Tuning a nanobody against an acetolactate synthase small subunit domain

The surface this nanobody covers is mostly helical, with a methionine and a strand valine forming a hydrophobic patch, a short glycine-serine loop, and a helix presenting glutamate, tyrosine and arginine. It belongs to the acetolactate synthase small subunit C-terminal domain-containing protein of Bacteroidales bacterium Barb6.

Target sequence: MDDELIHQELALYKLATDKIMEHGSIEYLIRKYNIRVLEVSNDCVVFLKAGHYAETQGLFNELAEKIGVLQFIRSGRIAITKSKVERLSDMLAQREEMKQEQL

Starting nanobody: QVQLVESGGGLVQAGGSLRLSCAASGYTSSINNMGWYRQAPGKERELVAGINRGLLITYYADSVKGRFTISRDNAKNTVYLQMNSLKPEDTAVYYCAASLLFSRRYDYWGQGTQVTVSS

In silico complex, binder last:
Amino acid sequence: MDDELIHQELALYKLATDKIMEHGSIEYLIRKYNIRVLEVSNDCVVFLKAGHYAETQGLFNELAEKIGVLQFIRSGRIAITKSKVERLSDMLAQREEMKQEQL
Amino acid sequence: QVQLVESGGGLVQAGGSLRLSCAASGYTSSINNMGWYRQAPGKERELVAGINRGLLITYYADSVKGRFTISRDNAKNTVYLQMNSLKPEDTAVYYCAASLLFSRRYDYWGQGTQVTVSS
């Protein structure tokens, strides 16, 4: 069921640069969550995390607790089947049958 | 262990310049964050500038932005704070601080160096 899907979402996290500096270091979070740094400025740093909802939410919870989060945005889930061929061809065949029945 | 030694403080007229140095010794290969804090009499210690090697970022407090520049010499394990256009409000004891890679806080502090800006 859910094992038949690969699913992900993208999440963006904006943090205040001074709060990052006052924390000392966040490199352990970058490794733990496999974060990518998208933007760095004097005022803020933006992180990107791809993952399951639990992973992106877990990162938000830890950042909010330890540093603070100015903005947290998520794309919503995207998913693709693990099956090689069968489900796409079945869907296409079913769609053709439905067209013929509605004529 | 890490030891931090500040130097370069002193007395300077308003509009002048100073360059602070923070030399690190000991387990310096694990140092990641370094920052300059300052504390004026009767005030809380404040972060003035910071540099993070892992994220390749710098930070400046609004009060010093455009006037102060933090830089790092990895070969000498030294961080500098170039202070230009100094104001009487910049008068404080300046402290160097460092954190290790993966540390959640600054674990190491220097003894401080006095900067006095006369009007």

Binding has not been measured; every structure and effect here is a computed prediction. Numbering runs sequentially along each chain and follows no antibody scheme.

At the start, the binder's CDR2 residues Ile57 and Tyr59 cover target Met21, while its Asn32 and Asn52 hydrogen-bond to target Glu27. CDR3 lies across target Gly24, Glu27, Tyr28 and Arg31. All substitutions are in the binder, and each mutant is made from and compared with the parent sequence, meaning the best design so far.

1. Ile51 to Val leaves predicted binding about the same. Either CDR2 side chain only grazes target Met21, so the lost methyl group probably matters little, although some contacts shift elsewhere. Ile51 stays.

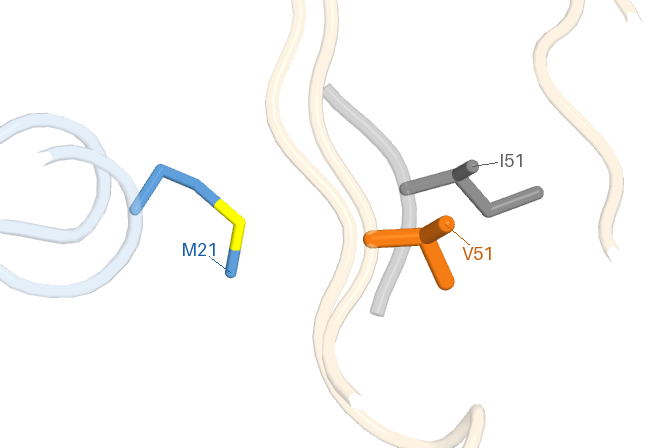
Ile51 to Val beside target Met21, with the old side chain gray, the new one orange and target residues blue. In every panel, a dashed line is a polar contact in that particular model; the text follows the consensus of the predictions, so the two can differ.

2. Gly54 to Leu, Ser99 to Gly and Phe102 to Leu together are predicted to impair binding. In the parent sequence, Ser99 rests on target Gly24 and Phe102 on target Glu27 and Arg31. The mutant cannot be placed reliably, and no single substitution can be blamed.

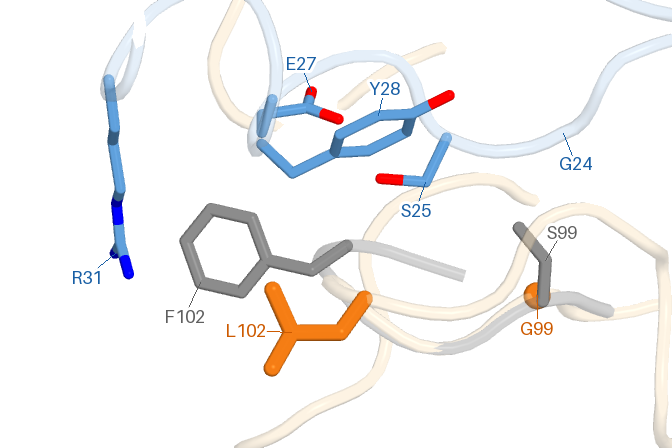
Phe102 to Leu and Ser99 to Gly, with target Gly24, Ser25, Glu27, Tyr28 and Arg31.

3. With Asn32 to Thr, Ile57 to Leu and Phe102 to Tyr, the modelled interface holds level. Thr32 loses the hydrogen bond to target Glu27, Leu57 trades target Met21 for Thr17, and Tyr102 gains a hydrogen bond to target Arg31. Gains and losses may cancel, and none of the three is kept.

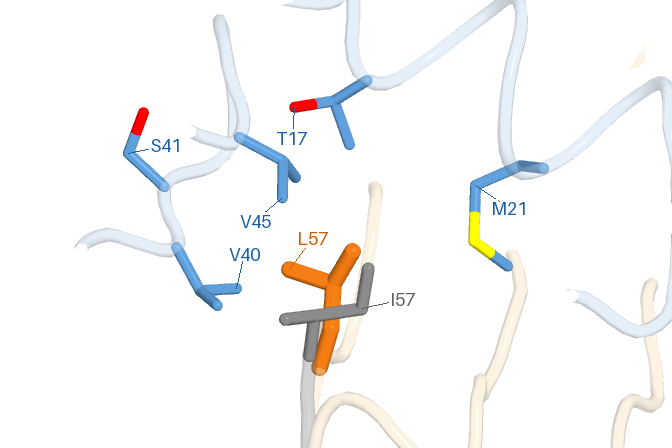
Ile57 to Leu among target Thr17, Met21 and Val40.

4. Asn32 to Leu, Leu55 to Arg and Ile57 to Ala are predicted to impair binding severely, leaving no dependable binding mode. Leucine cannot reproduce the side-chain hydrogen bond to target Glu27. The other substitutions put a charge where Leu55 meets target Ile30 and shrink the cover over target Met21 and Val40. Any of these could contribute.

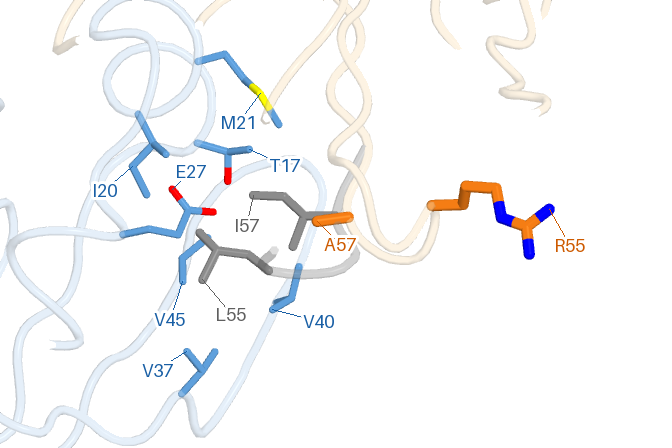
Leu55 to Arg and Ile57 to Ala, overlaid on the parent's pose near target Met21, Glu27, Val37 and Val40.

5. On changing Tyr59 to Arg, the modelled interface deteriorates sharply. The tyrosine lies against target Thr17, Asp18, Met21 and Asn42, whereas the mutant finds no convincing position. A flexible cation apparently cannot replace that broad ring, even with an aspartate nearby.

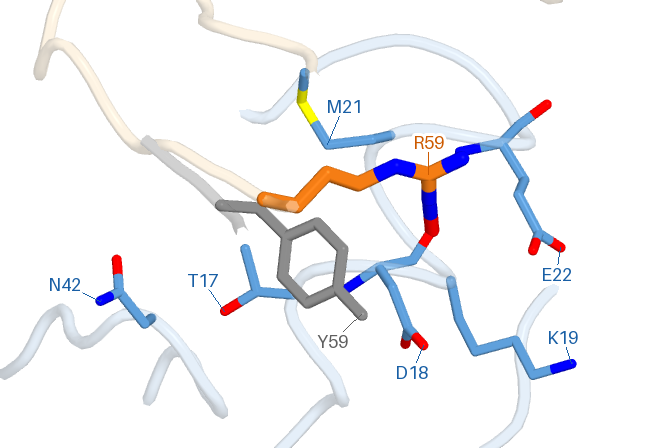
Tyr59 to Arg beside target Thr17, Asp18, Met21 and Asn42.

6. Combining Gly54 to Asn, Ile57 to Glu and Phe102 to Lys is predicted to impair binding greatly. The mutant's placement is uncertain, but the parent geometry would put a carboxylate against target Met21 and Val40, and a lysine beside target Arg31. Both are plausible costs.

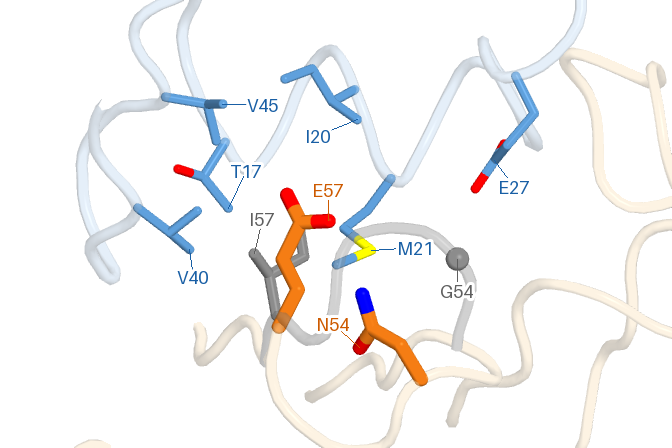
Ile57 to Glu and Gly54 to Asn, superimposed on the parent's pose with target Met21, Glu27 and Val40.

7. Gly54 to Ser is predicted to improve binding. Glycine hardly reaches target Glu27, while serine sits against it and makes a hydrogen bond, so a small CDR2 donor seems well suited to this carboxylate. Elsewhere, the binder's Leu101 backbone gains a bond to target Ser25, and its Arg104 loses one to target Tyr28. Ser54 joins the parent sequence.

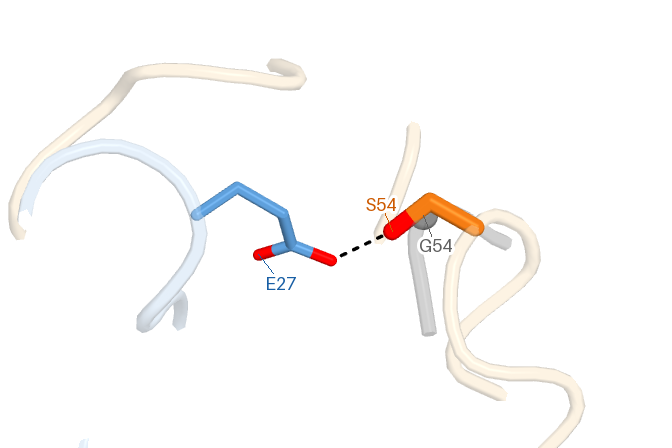
Gly54 to Ser next to target Glu27.

8. Tyr59 to Gln is predicted to impair binding badly, and no trustworthy complex emerges. Glutamine is neutral and can hydrogen-bond, which suggests that the missing ingredient is the ring lying over target Thr17, Asp18 and Met21.

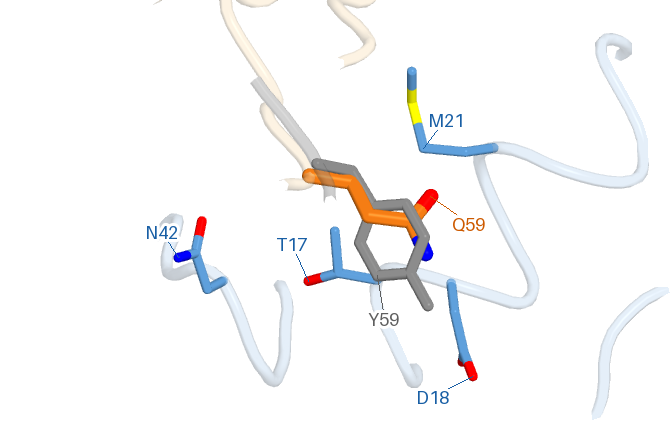
Tyr59 to Gln with target Thr17, Asp18, Met21 and Asn42.

9. With Asn33 to Ala, Leu55 to Trp and Tyr59 to Val, the modelled interface deteriorates drastically. The original residues touch target Gly24, Ile30 and the Met21 patch respectively; the new contacts are too uncertain to read. Losing Tyr59 is a likely cause, given mutants 5 and 8, but is not isolated here.

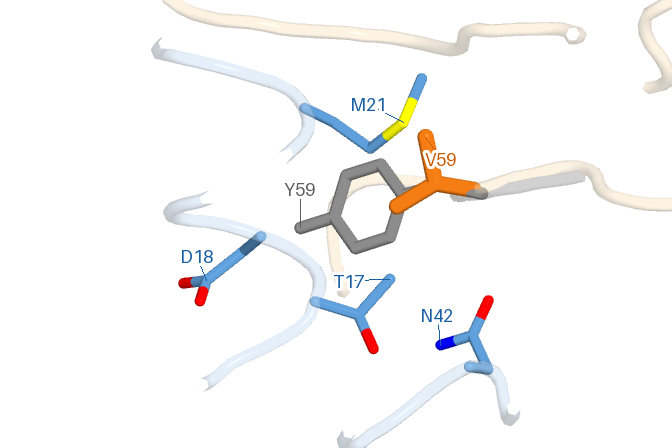
Tyr59 to Val, laid onto the parent's pose beside target Thr17, Asp18, Met21 and Asn42.

10. On changing Met34 to Val, the modelled interface improves. Neither CDR1 residue makes lasting contact with the target, so the effect is presumably indirect, perhaps through loop positioning. Binder Ser99 gains hydrogen bonds to the backbone and side chain of target Ser25, replacing bonds from the backbones of binder Leu101 and Ser103. Val34 is carried forward.

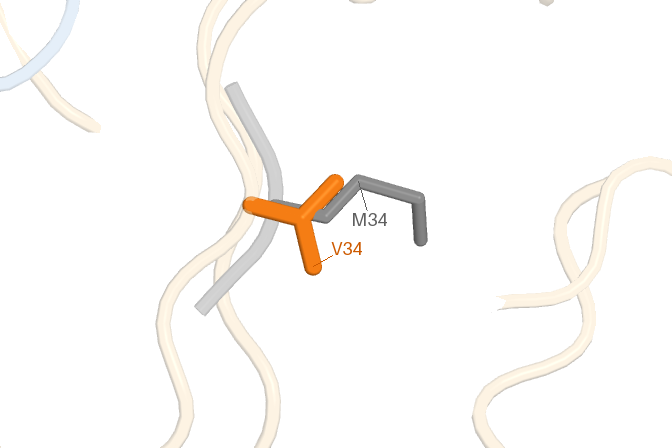
Met34 to Val, with no target residue close enough to draw.

11. Asn33 to Ala, Ile57 to Leu and Arg104 to Gly are predicted to improve binding greatly. Ala33 only brushes the target's Gly24 and Ser25, while Leu57 keeps target Met21 and Val40 and adds Thr17. Gly104 gives up contact with target Tyr28, but retains the backbone bond to target His23 and removes a positive charge near target Lys66. Fuller packing and less repulsion may both help, though the credit cannot be divided. All three enter the parent sequence.

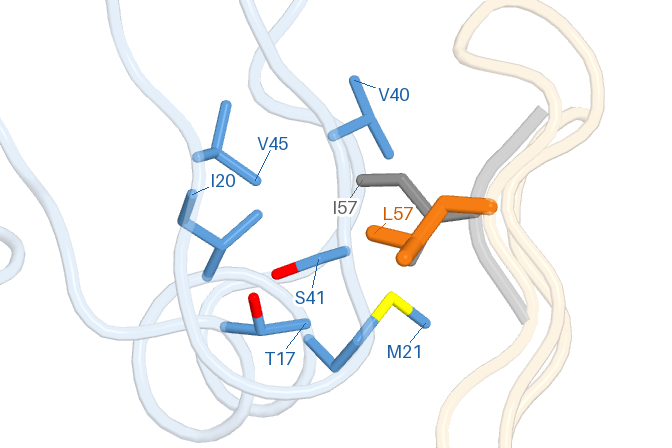
Ile57 to Leu among target Thr17, Ile20, Met21 and Val40.

12. Leu101 to Lys is predicted to impair binding. This CDR3 lysine still lies against target Glu27 and adds backbone hydrogen bonds, but brings its charge close to target Arg31. Binder Asn32 and Asn52 also lose their bonds to target Glu27, and these costs apparently outweigh the gains.

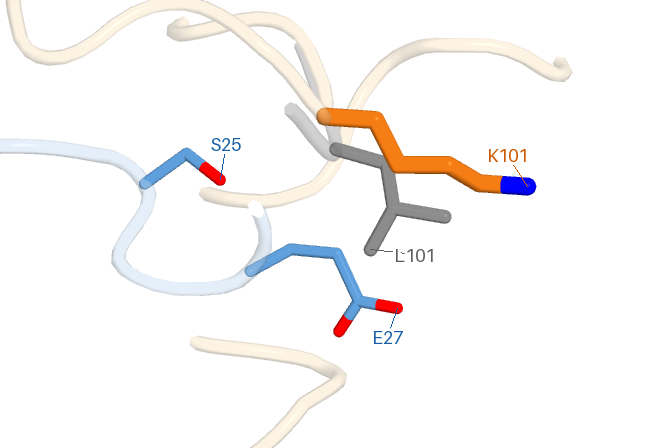
Leu101 to Lys near target Ser25 and Glu27.

13. Gly104 to Ser makes no appreciable difference to predicted binding. Serine touches target Tyr28 but loses the backbone hydrogen bond to target His23, seemingly an even exchange. The parent sequence keeps glycine.

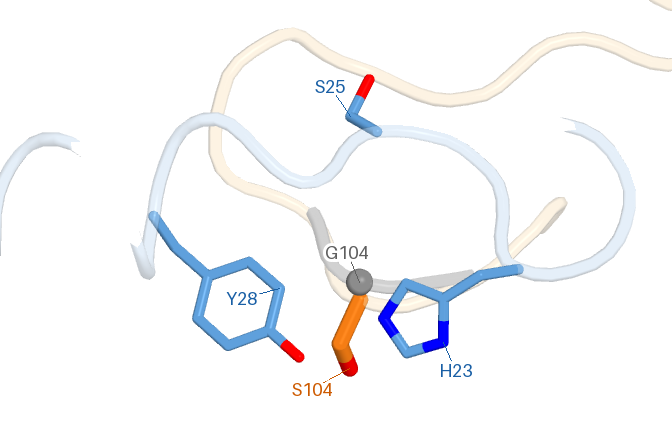
Gly104 to Ser with target His23, Ser25 and Tyr28.

14. After Leu56 to Gly, Ser99 to Ala and Gly104 to Val, the modelled interface deteriorates. Gly56 loses a marginal contact with target Val40, and Val104 makes the same exchange as the serine in mutant 13. Ala99 stays against the target loop but forms no hydrogen bonds to its Ser25, making the missing hydroxyl a reasonable suspect.

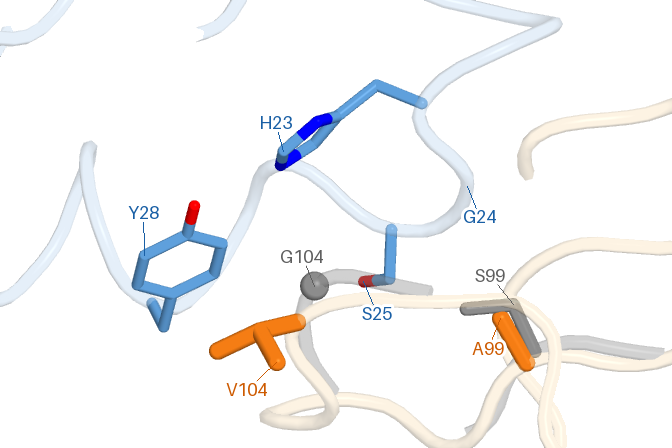
Ser99 to Ala and Gly104 to Val beside target His23, Gly24, Ser25 and Tyr28.

15. Asn32 to His, Tyr59 to Thr and Phe102 to Lys are predicted to impair binding severely, with no credible docking arrangement. The mutant replaces a hydrogen-bond partner of target Ser25 and Glu27, along with the rings covering target Met21 and Tyr28. Several parts of the interface probably suffer at once.

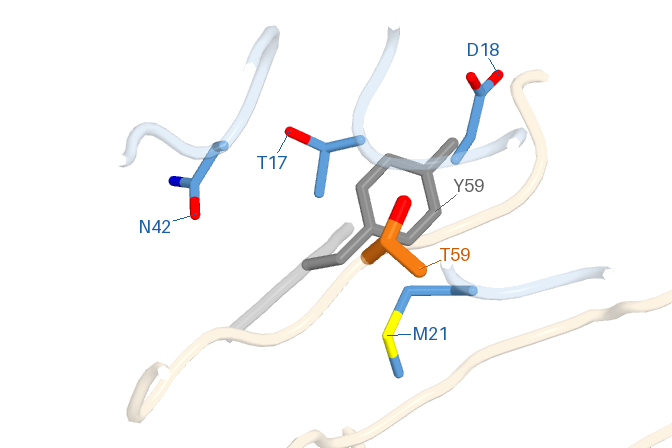
Tyr59 to Thr near target Thr17, Asp18, Met21 and Asn42.

16. Tyr59 to His is predicted to impair binding, though less than arginine or glutamine in earlier backgrounds. Histidine keeps the contacts with target Thr17, Asp18 and Met21 and adds a hydrogen bond to the target Asn42 backbone, so the contacts alone do not explain the loss. Its smaller, more polar ring may be only a partial substitute.

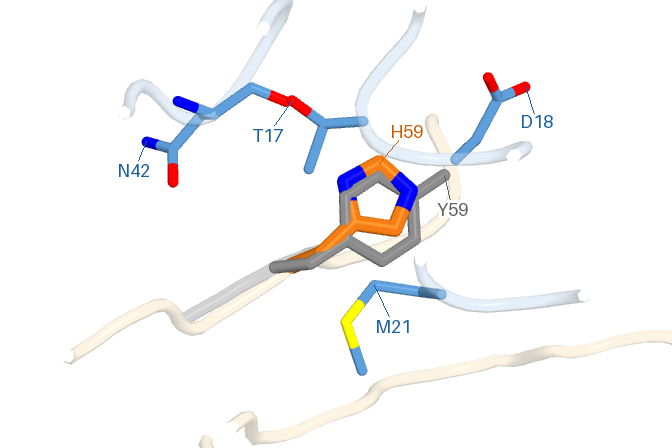
Tyr59 to His with target Thr17, Asp18, Met21 and Asn42.

17. With Ala33 to Ile, Ser99 to Leu and Arg105 to Gly, the modelled interface deteriorates steeply. Ile33 reaches target Met21, but Leu99 loses the hydrogen bonds to target Ser25. Target His23 loses both a light touch from binder residue 105 and its bond to binder Gly104. The two bulkier side chains may crowd the target loop.

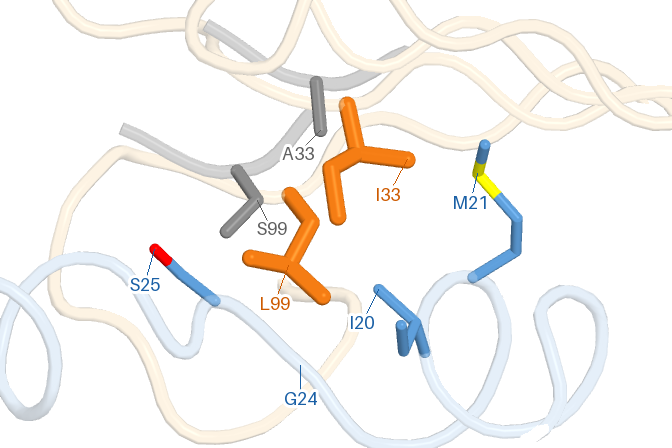
Ser99 to Leu and Ala33 to Ile beside target Ile20, Met21, Gly24 and Ser25.

18. Leu57 to Val is predicted to impair binding. Valine still meets target Val40 but no longer touches target Thr17 or Met21. Hydrophobicity alone seems insufficient, since the longer leucine and isoleucine can both span this patch.

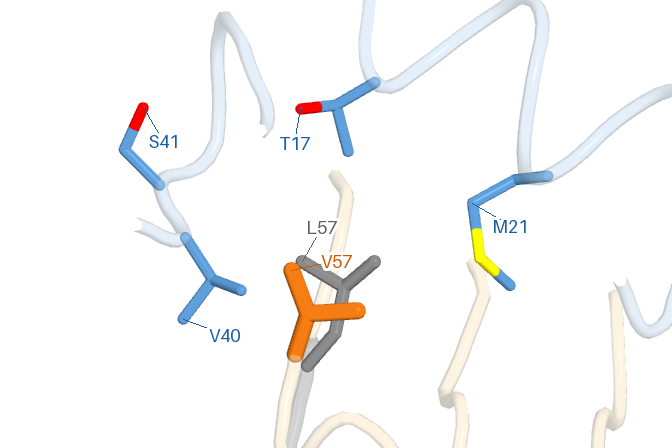
Leu57 to Val among target Thr17, Met21, Val40 and Ser41.

19. Following Arg53 to Ser, Ser99 to Ala and Gly104 to Thr, the modelled interface deteriorates. Position 53 has no stable target contact either way, and Thr104 swaps the bond to target His23 for contact with Tyr28. Ala99 again lacks the bonds to target Ser25, while binder Asn32 and Asn52 lose theirs to target Glu27. The thinner polar network is a likely explanation.

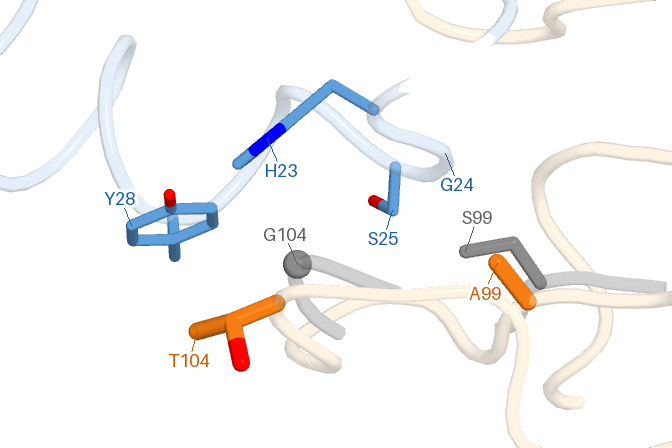
Ser99 to Ala and Gly104 to Thr near target His23, Gly24, Ser25 and Tyr28.

The best design overall is mutant 11, which carries Asn33 to Ala, Met34 to Val, Gly54 to Ser, Ile57 to Leu and Arg104 to Gly. Its interface is confidently modelled, and its predicted binding is far better than that of the starting nanobody.

Final sequence: QVQLVESGGGLVQAGGSLRLSCAASGYTSSINAVGWYRQAPGKERELVAGINRSLLLTYYADSVKGRFTISRDNAKNTVYLQMNSLKPEDTAVYYCAASLLFSGRYDYWGQGTQVTVSS

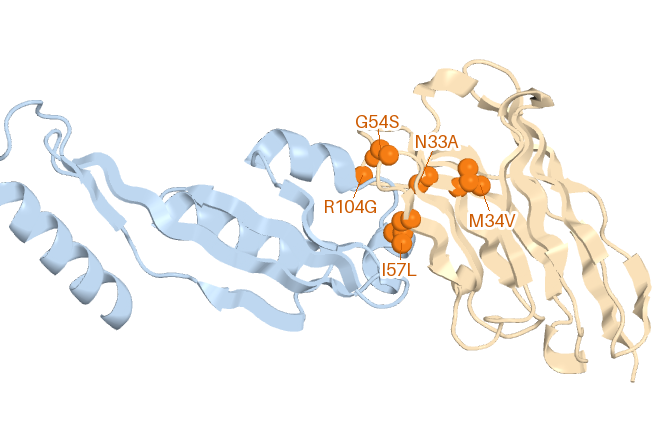
The final complex, with the target pale blue, the binder pale orange and side chains that differ from the start as orange spheres.

Over the target's Thr17, Met21 and Val40 patch, the predictions favor tyrosine at binder position 59 and a hydrophobic side chain with leucine's reach at 57. Around target Glu27 they favor small neutral hydrogen-bond donors, supplied by binder Asn32, Asn52 and Ser54. Away from the contact surface, they prefer valine to methionine at binder position 34.

Against the target's Gly24 and Ser25 loop, the favored binder has a small residue at 33 and a hydrogen-bonding serine at 99. It also keeps an aromatic ring at 102 over target Tyr28 and Arg31, although these three preferences rest on combined substitutions. Glycine and serine serve about equally at binder position 104. The changes to avoid in the binder are replacing Tyr59, shortening residue 57 and putting lysine at 101 near target Arg31, and probably also adding charge at 57 or 102 or bulk at 33 and 99.